Nanobody variants against a bacterial SnoaL-like domain-containing protein

The target, a SnoaL-like domain-containing protein from bacteria: MDEPDPVQRLEDAINSHDPQRVADCFTPDYRSETPHRPAEGFTGSDRVLANWTAIFTRLPDLRAQVLRRATAGPELWSEWEMVGTGPDGTPVVMCGPVIMTTREGRIGWTRFYLSPVAAPASA

The starting nanobody, numbered sequentially rather than by an antibody scheme: QLQLVESGGGLVQAGGSMRLSCAASGFTLRYGTGWHRQAPGKQRELVAKIIFDATSYDDSVKGRFTISRDNTKNTVYLQMNSLKVEDTAVYYCAALDKANRRFYLYWGQGTQVTVSS

Predicted complex (target, then binder):
Amino acid sequence: MDEPDPVQRLEDAINSHDPQRVADCFTPDYRSETPHRPAEGFTGSDRVLANWTAIFTRLPDLRAQVLRRATAGPELWSEWEMVGTGPDGTPVVMCGPVIMTTREGRIGWTRFYLSPVAAPASA
Amino acid sequence: QLQLVESGGGLVQAGGSMRLSCAASGFTLRYGTGWHRQAPGKQRELVAKIIFDATSYDDSVKGRFTISRDNTKNTVYLQMNSLKVEDTAVYYCAALDKANRRFYLYWGQGTQVTVSS
């Protein structure tokens, strides 16, 4: 048992900054739902590859952490935080849950709520 | 009071070394701490950053500067080796912290580093 669970595999892939490794966590017919931003939903691990290529280009120091996780039947629930530096040198923070189901160890469907937060307040 | 305090700056000859410290009061340095610098007449630039446990550096300082964190002292360091005259600047630390379900960006007051030829 040397293979990490799907959530851990995805966290490691994101932190490797290898977009092909991120895409490999997903099935070729992967479906991404974004109920809070319906126009941003998509299908296909090819879109995961394209999206994460762009993300790593824009945020070359991006780091991700899974804060906690749970299960609900076949669904894996995870809460994420991600931090990086935007092109203007200011922090970019993303957070929120990702709900997923898997097929043979790869992610086939998500409800992807992980989204940018409002800019940090000045202290 | 919530604040960041830089220390360790001063005058150093080119080729020398110096370590800057950034100590936090009233919050932790978990989410991200960066060192920025601003030379006279120039825009402020990010030099080094530590996010969670990952470090990153501007190309101009890679291999010469090292950022690190000591959680027991709630302090982030910038070790600067092989210093050049062009490293002369005021160095600021900035830290991101989460409080009351919101992220806040804190800035220190800055510490002067002067590298003489």

All structures and binding outcomes here were computed, and none was tested by experiment.

The thing to know about Arg30→Phe with Tyr31→Lys is that the pair greatly weakened the predicted interaction. In the binder's CDR1, Arg30 had hydrogen-bonded to target Gln65, while Tyr31 had lain against target Glu81 and hydrogen-bonded to it. Phenylalanine cannot replace arginine's hydrogen bond, and lysine lacks tyrosine's flat ring. Either loss may have mattered, but the variant could not be placed reliably on the target. The starting design remained the running best.

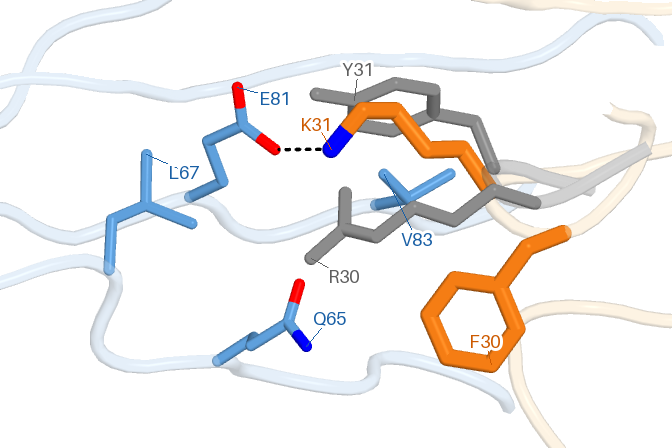
Arg30→Phe and Tyr31→Lys, with old side chains in gray, new ones in orange, and target Gln65, Leu67, Glu81 and Val83 in blue. These views use one predicted model apiece and draw its polar contacts as dashes; some don't hold up in repeat predictions, and the text doesn't count them.

With Leu96→Val and Leu105→Phe, the binder was predicted to hold the target far less firmly. Both CDR3 leucines had rested on target Pro91, and Leu96 had also reached target Pro120. No dependable complex emerged, so one can only infer that the shorter valine or the bulkier phenylalanine spoiled the fit around the proline rings. Neither was kept.

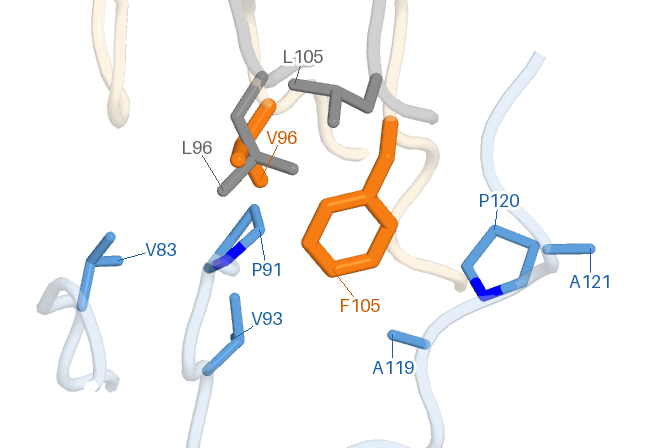
Leu96→Val and Leu105→Phe near target Pro91, Val93 and Pro120.

The Ser56→Thr and Leu96→Tyr mutations severely compromised predicted affinity and were dropped. Ser56, in CDR2, had only grazed target Asp61, whereas Leu96 had sat against target Pro91 and Pro120. A large ring with a polar tip may fit that nonpolar spot poorly, though the binding geometry was uncertain and the threonine could have contributed.

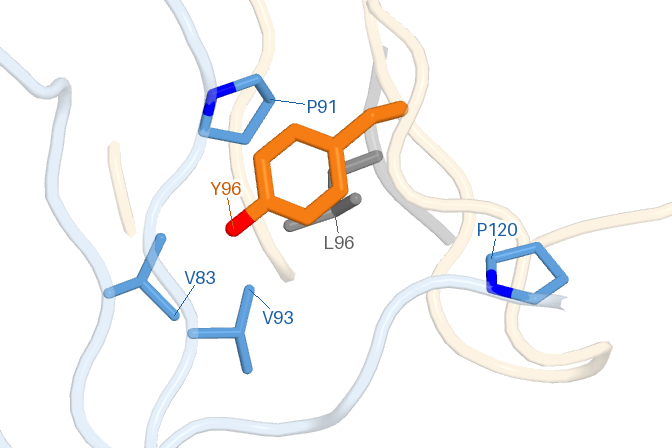
Leu96→Tyr among target Val83, Pro91, Val93 and Pro120.

Phe52→His with Ala54→Trp seemed, in the model, to hurt binding badly. In CDR2, Phe52 had covered target strand residues Arg63, Ala64 and Gln65, and Ala54 had touched the same arginine. Histidine is smaller and more polar than phenylalanine, and tryptophan needs much more room than alanine. Without a trustworthy structure both explanations stayed open, and the running best stood.

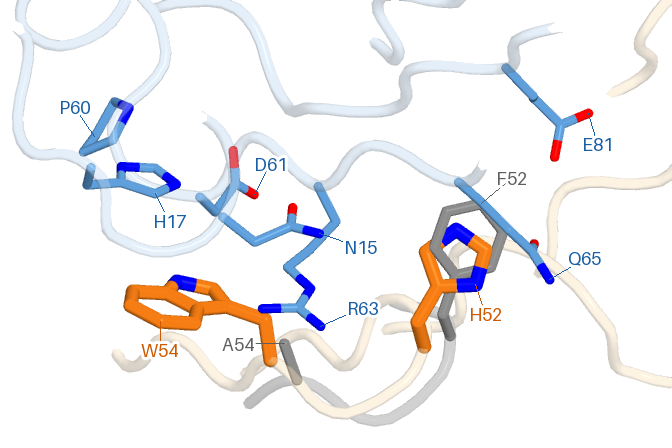
Phe52→His and Ala54→Trp near target Asp61, Arg63, Gln65 and Glu81.

For Phe52→Asn with Tyr104→Ile, the model expected binding to fall steeply. The variant gave up both the CDR2 ring that lay across target Arg63 to Gln65 and the CDR3 ring that touched target Ala121. It found no convincing placement and was discarded. A small polar amide is plausibly a poor substitute for Phe52, although that mutation was not tested alone.

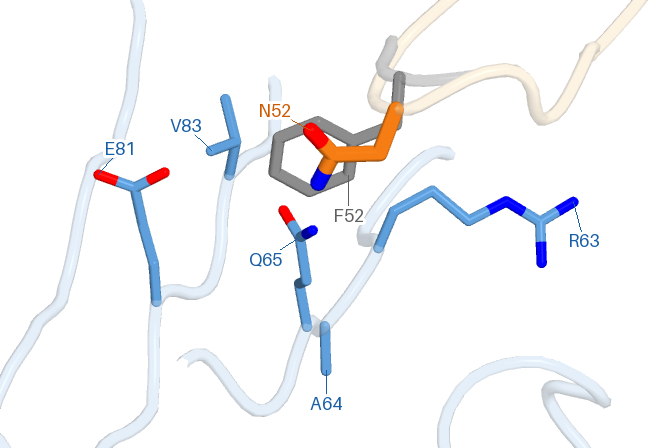
Phe52→Asn beside target Arg63, Ala64, Gln65, Glu81 and Val83.

The variant carrying Tyr31→Phe, Ile51→Ala and Phe52→Ser was built from the running best, and was predicted to be much the weaker binder. It removed the hydroxyl from the tyrosine that had bonded to target Glu81, shortened the isoleucine that had contacted target Asp61, Arg63, Val83 and Gly84, and deleted the neighboring ring. Probably too little surface was left to meet the target's strands, though no reliable complex showed this. The starting design stayed in place.

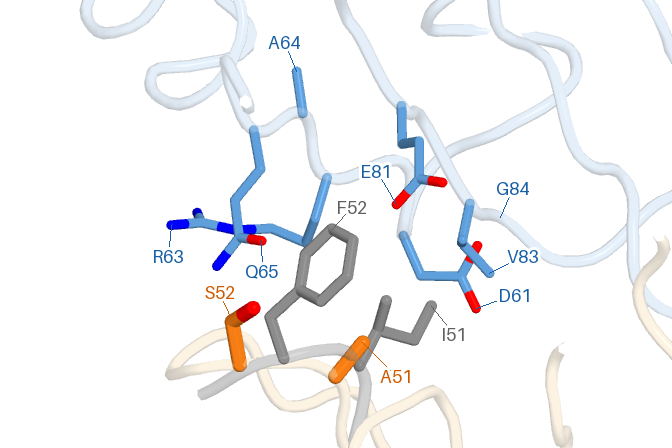
Ile51→Ala and Phe52→Ser, laid onto the earlier design's pose, with target Asp61, Arg63, Gln65 and Val83.

The thing to know about Leu29→Phe, Ser56→Arg and Leu105→Ile is that together they strengthened the predicted interaction. Position 29, in CDR1, made no lasting contact before or after. Arg56 reached farther than serine, lying against target Asp61 and hydrogen-bonding to the backbone of target Pro60. Ile105 kept leucine's contact with target Pro91 and its backbone hydrogen bonds to target Ala121 and Ala123, and added target Pro120.

Elsewhere, binder Tyr31 and Phe52 gained contact with target Val83, and Phe52 with target Glu81, while binder Lys98 lost its salt bridge to that glutamate. Broader packing may explain the gain, but no single mutation could be credited. All three entered the running best.

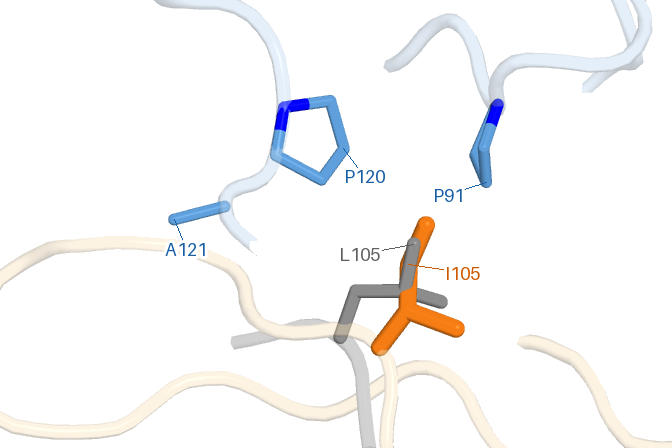
Leu105→Ile beside target Pro91, Pro120 and Ala121.

With Arg56→Phe, the binder was expected to hold the target more firmly. The hydrogen bond to target Pro60 disappeared, as did binder Tyr31's contact with target Val83, but the new ring lay against both Asp61 and Arg63 of the target. An aromatic face can pack along an arginine without the repulsion a second positive charge brings, which probably outweighed the lost bond. Phe56 was carried forward.

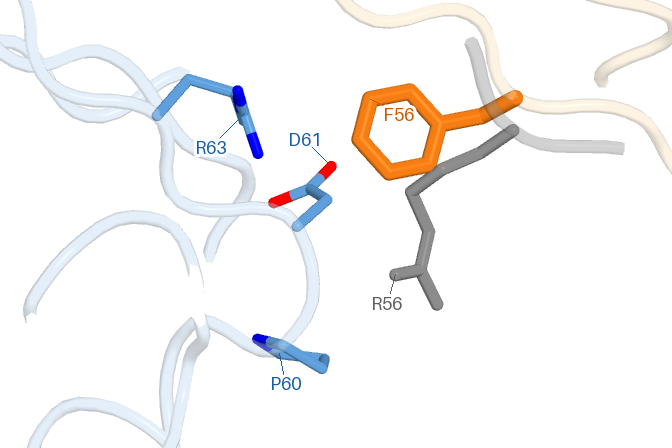
Arg56→Phe beside target Pro60, Asp61 and Arg63.

The Arg30→Ser, Phe103→Tyr and Ile105→Leu mutations sharply reduced predicted affinity. Arg30 had formed a salt bridge with target Glu81 in the running best, and serine made no stable contact. In CDR3, Tyr103 still touched target Val93 and Val117, but it left target Pro120 and hydrogen-bonded to Glu81. Leu105 also lost Pro120, along with the backbone bond to target Ala123. Binder Lys98 regained its salt bridge and Leu96 gained packing, but these apparently could not offset the missing arginine and a looser hold on the target's C-terminal tail. The variant was set aside.

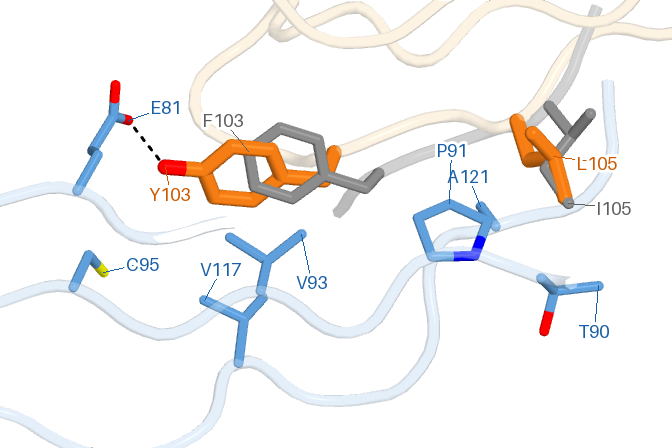
Phe103→Tyr and Ile105→Leu near target Glu81, Pro91, Val93, Val117 and Ala121.

Ile51→Ala with Tyr104→Leu appeared to do great harm to predicted binding, and neither was kept. Ile51 had contacted target Asp61, Arg63 and Val83, and Tyr104 had touched target Ala121 and Ala123. The model settled on no clear arrangement. A gap left by alanine at position 51 would fit both this result and the earlier Ile51→Ala variant, though each included other mutations.

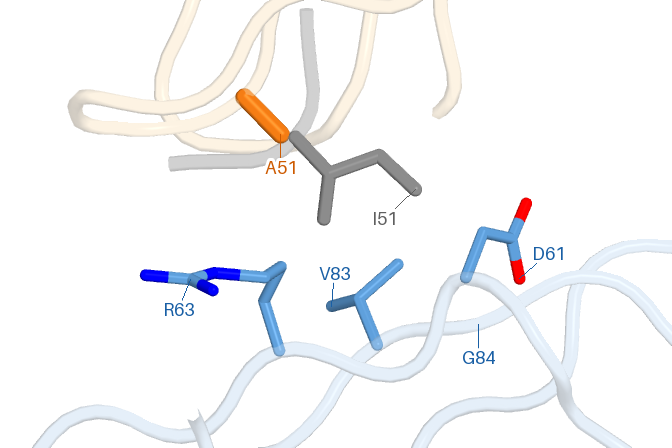
Ile51→Ala, laid onto the earlier design's pose, with target Asp61, Arg63, Val83 and Gly84.

For Phe103→Val with Tyr104→Val, the model expected binding to rise. Val103 retained target Val93, Val117 and Pro120, added target Pro91, and moved its backbone hydrogen bond from target Ala121 to Ala118. Val104 had no persistent contact. Binder Lys98 bridged to target Glu81 and touched Val117, while binder Leu96 and Ile105 let go of Pro120. Valine favors an extended backbone, and the smaller side chains may have let the tail settle differently along CDR3. This variant became the running best.

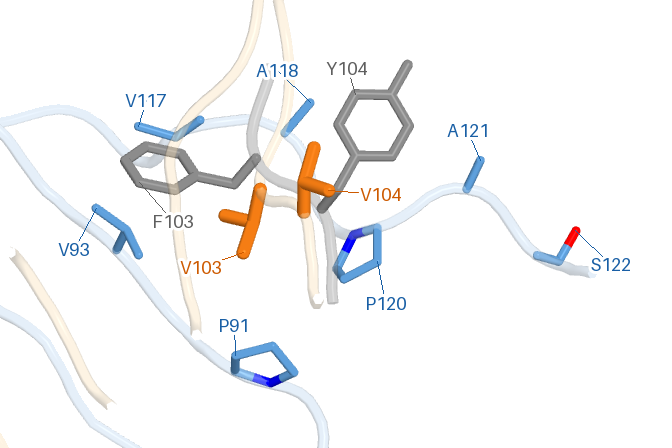
Phe103→Val and Tyr104→Val near target Pro91, Val93, Val117, Ala118 and Pro120.

The Val103→Phe variant was built from that running best and was the weaker binder in the prediction. Its backbone bond returned to target Ala121, and binder Leu96 and Ile105 regained target Pro120. However, position 103 lost target Pro91, binder Lys98 lost target Val117, and binder Arg102 lost target Ala118. In this background valine seemed to give the tail the better fit, and it stayed.

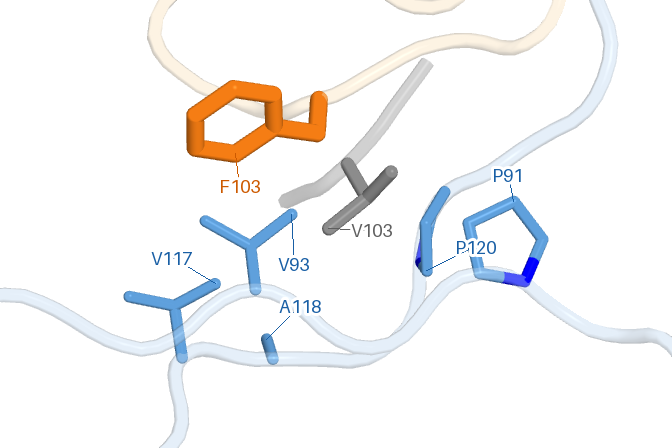
Val103→Phe among target Pro91, Val93, Val117, Ala118 and Pro120.

The thing to know about Gly32→Ile with Val103→Phe is that the pair strengthened the modelled interaction. Gly32, in CDR1, had made no regular contact, whereas isoleucine reached target Val83 and Pro91. Phe103 again lay on target Val93, Val117 and Pro120, and binder Arg30 gained a hydrogen bond to target Gln65. Because this variant differed from the previous one only at position 32, the improvement could be assigned to isoleucine, which probably filled a nonpolar space that glycine had left empty. Both mutations were carried forward, and Ile32 was not tested alongside Val103.

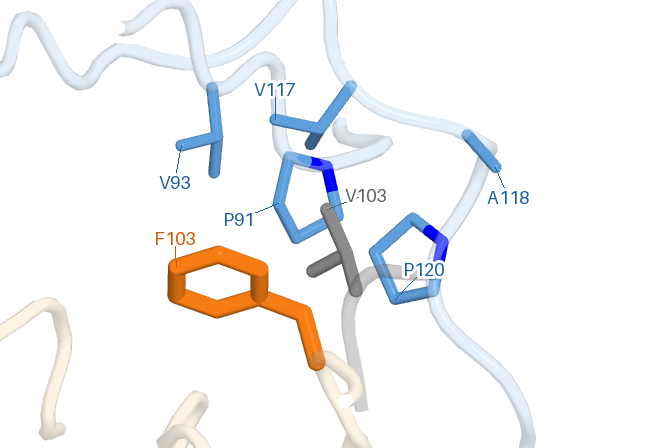
Val103→Phe, in the variant also carrying Gly32→Ile, with target Pro91, Val93, Val117 and Pro120.

With Val104→Tyr and Ile105→Tyr, the binder was predicted to hold the target about as firmly as before. Tyr104 kept target Ala121 but not Ala123, and Tyr105 kept target Pro91 but not Pro120. The backbone bonds from position 105 to both alanines survived. Such bonds need no particular side chain, which may explain why the larger rings were tolerated. The running best was unchanged.

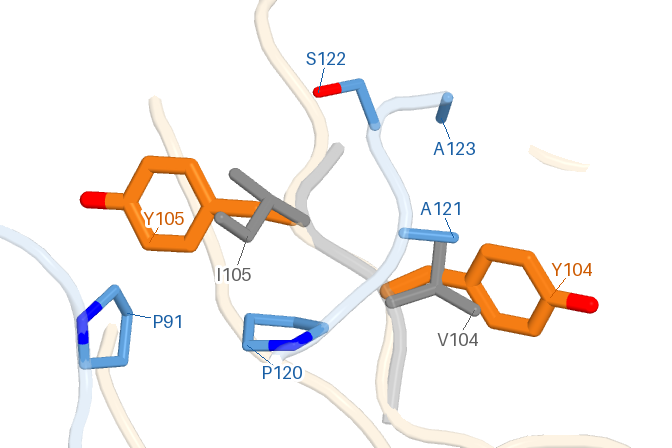
Val104→Tyr and Ile105→Tyr beside target Pro91 and Pro120 to Ala123.

The Ile105→Asp mutation severely compromised computed affinity. Position 105 lost its packing against target Pro91 and Pro120 and both backbone bonds to the tail. The aspartate instead formed a salt bridge with target Arg63, in another part of the site, suggesting that the binder had shifted. Binder Ile32 also lost Pro91. A carboxylate is costly to bury against prolines, and the new ion pair apparently did not repay the disruption. Ile105 was retained.

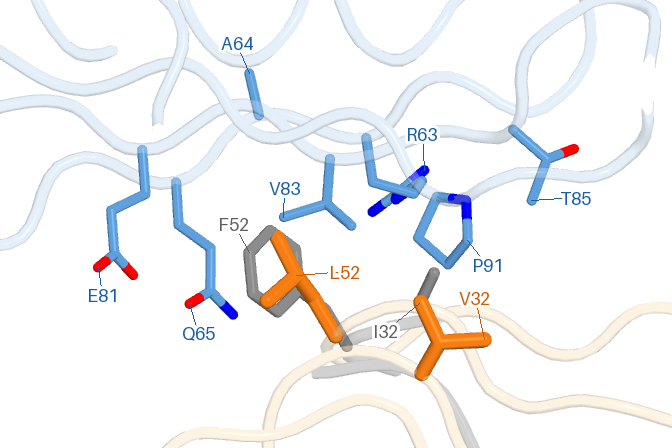
Ile105→Asp, with the old binder laid onto the new pose, near target Arg63 and Gln65.

Ile32→Val, Phe52→Leu and Leu96→Phe together seemed to hurt predicted binding. Val32 only brushed target Val83 and no longer reached target Pro91. Leu52 kept target Arg63, Gln65 and Val83 but lost Ala64 and Glu81. Phe96 added target Val93, and binder Asp53 gained a salt bridge to Arg63, yet binder Phe56 lost that arginine and Ile105 lost Pro91. Thinner packing at positions 32 and 52, or crowding at 96, could account for the decline. None of the three was kept.

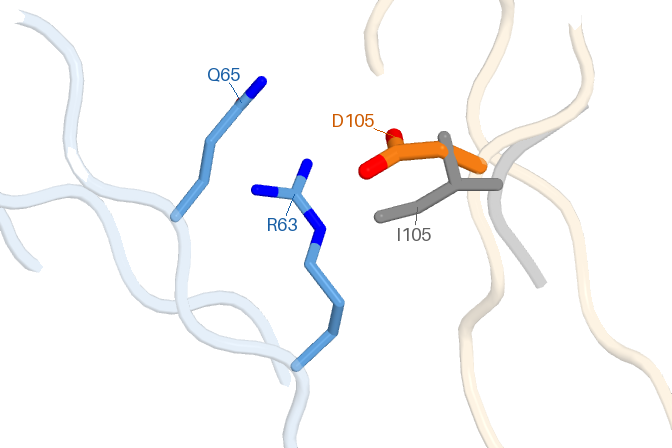
Ile32→Val and Phe52→Leu near target Arg63, Gln65, Glu81, Val83 and Pro91.

For Ile51→Ala with Ala54→Thr, the model expected binding to fall a long way. Ile51 had spanned target Asp61, Arg63 and Val83, with binder Ala54 against the same arginine, and the variant yielded no credible complex. Every variant containing Ala51 fared this poorly, which pointed to a need for nonpolar bulk there, although the branched threonine may also have crowded Arg63. The running best was left as it was.

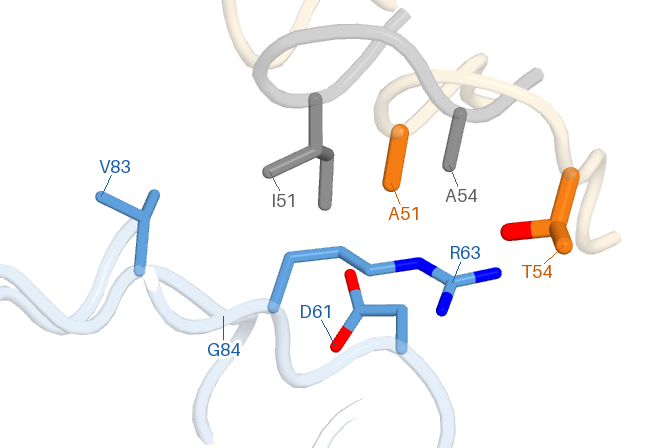
Ile51→Ala and Ala54→Thr beside target Asp61, Arg63, Val83 and Gly84.

The best design overall was the variant that introduced Ile32 and restored Phe103. It differed from the start by Leu29→Phe, Gly32→Ile, Ser56→Phe, Tyr104→Val and Leu105→Ile, and it was predicted to bind far better, through a confidently modelled interface.

Its sequence: QLQLVESGGGLVQAGGSMRLSCAASGFTFRYITGWHRQAPGKQRELVAKIIFDATFYDDSVKGRFTISRDNTKNTVYLQMNSLKVEDTAVYYCAALDKANRRFVIYWGQGTQVTVSS

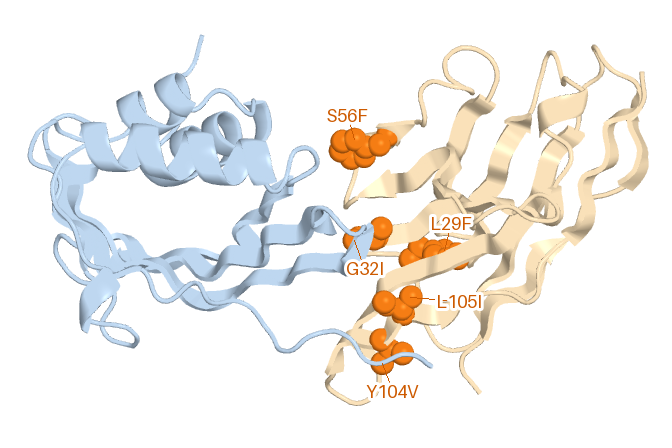
The whole final complex, with the target in pale blue, the binder in pale orange, and side chains that differ from the start as orange spheres.

Against the target's strands, the predictions favored broad nonpolar coverage: binder Ile32 on target Val83 and the nearby Pro91, and binder Ile51, Phe52 and Phe56 around target Arg63, with a small Ala54 beside them. Binder Arg30 and Tyr31 supplied polar partners for target Gln65 and Glu81, as binder Lys49 did for target Asp61 and Thr85. The evidence was cleanest for Ile32 and Phe56, whose effects were isolated.

Along the target's tail, the predictions favored a CDR3 that paired backbone to backbone and presented nonpolar side chains to target Pro91, Val93, Val117 and Pro120. That meant leucine at binder position 96, valine or phenylalanine at 103, and isoleucine at 105, with tyrosines tolerated together at 104 and 105. They argued against a negative charge at 105 and, less directly, against shrinking 51 or 52, enlarging 54, resizing 96, or replacing 30 and 31. A new salt bridge or hydrogen bond did not guarantee better predicted binding when packing was lost along the way.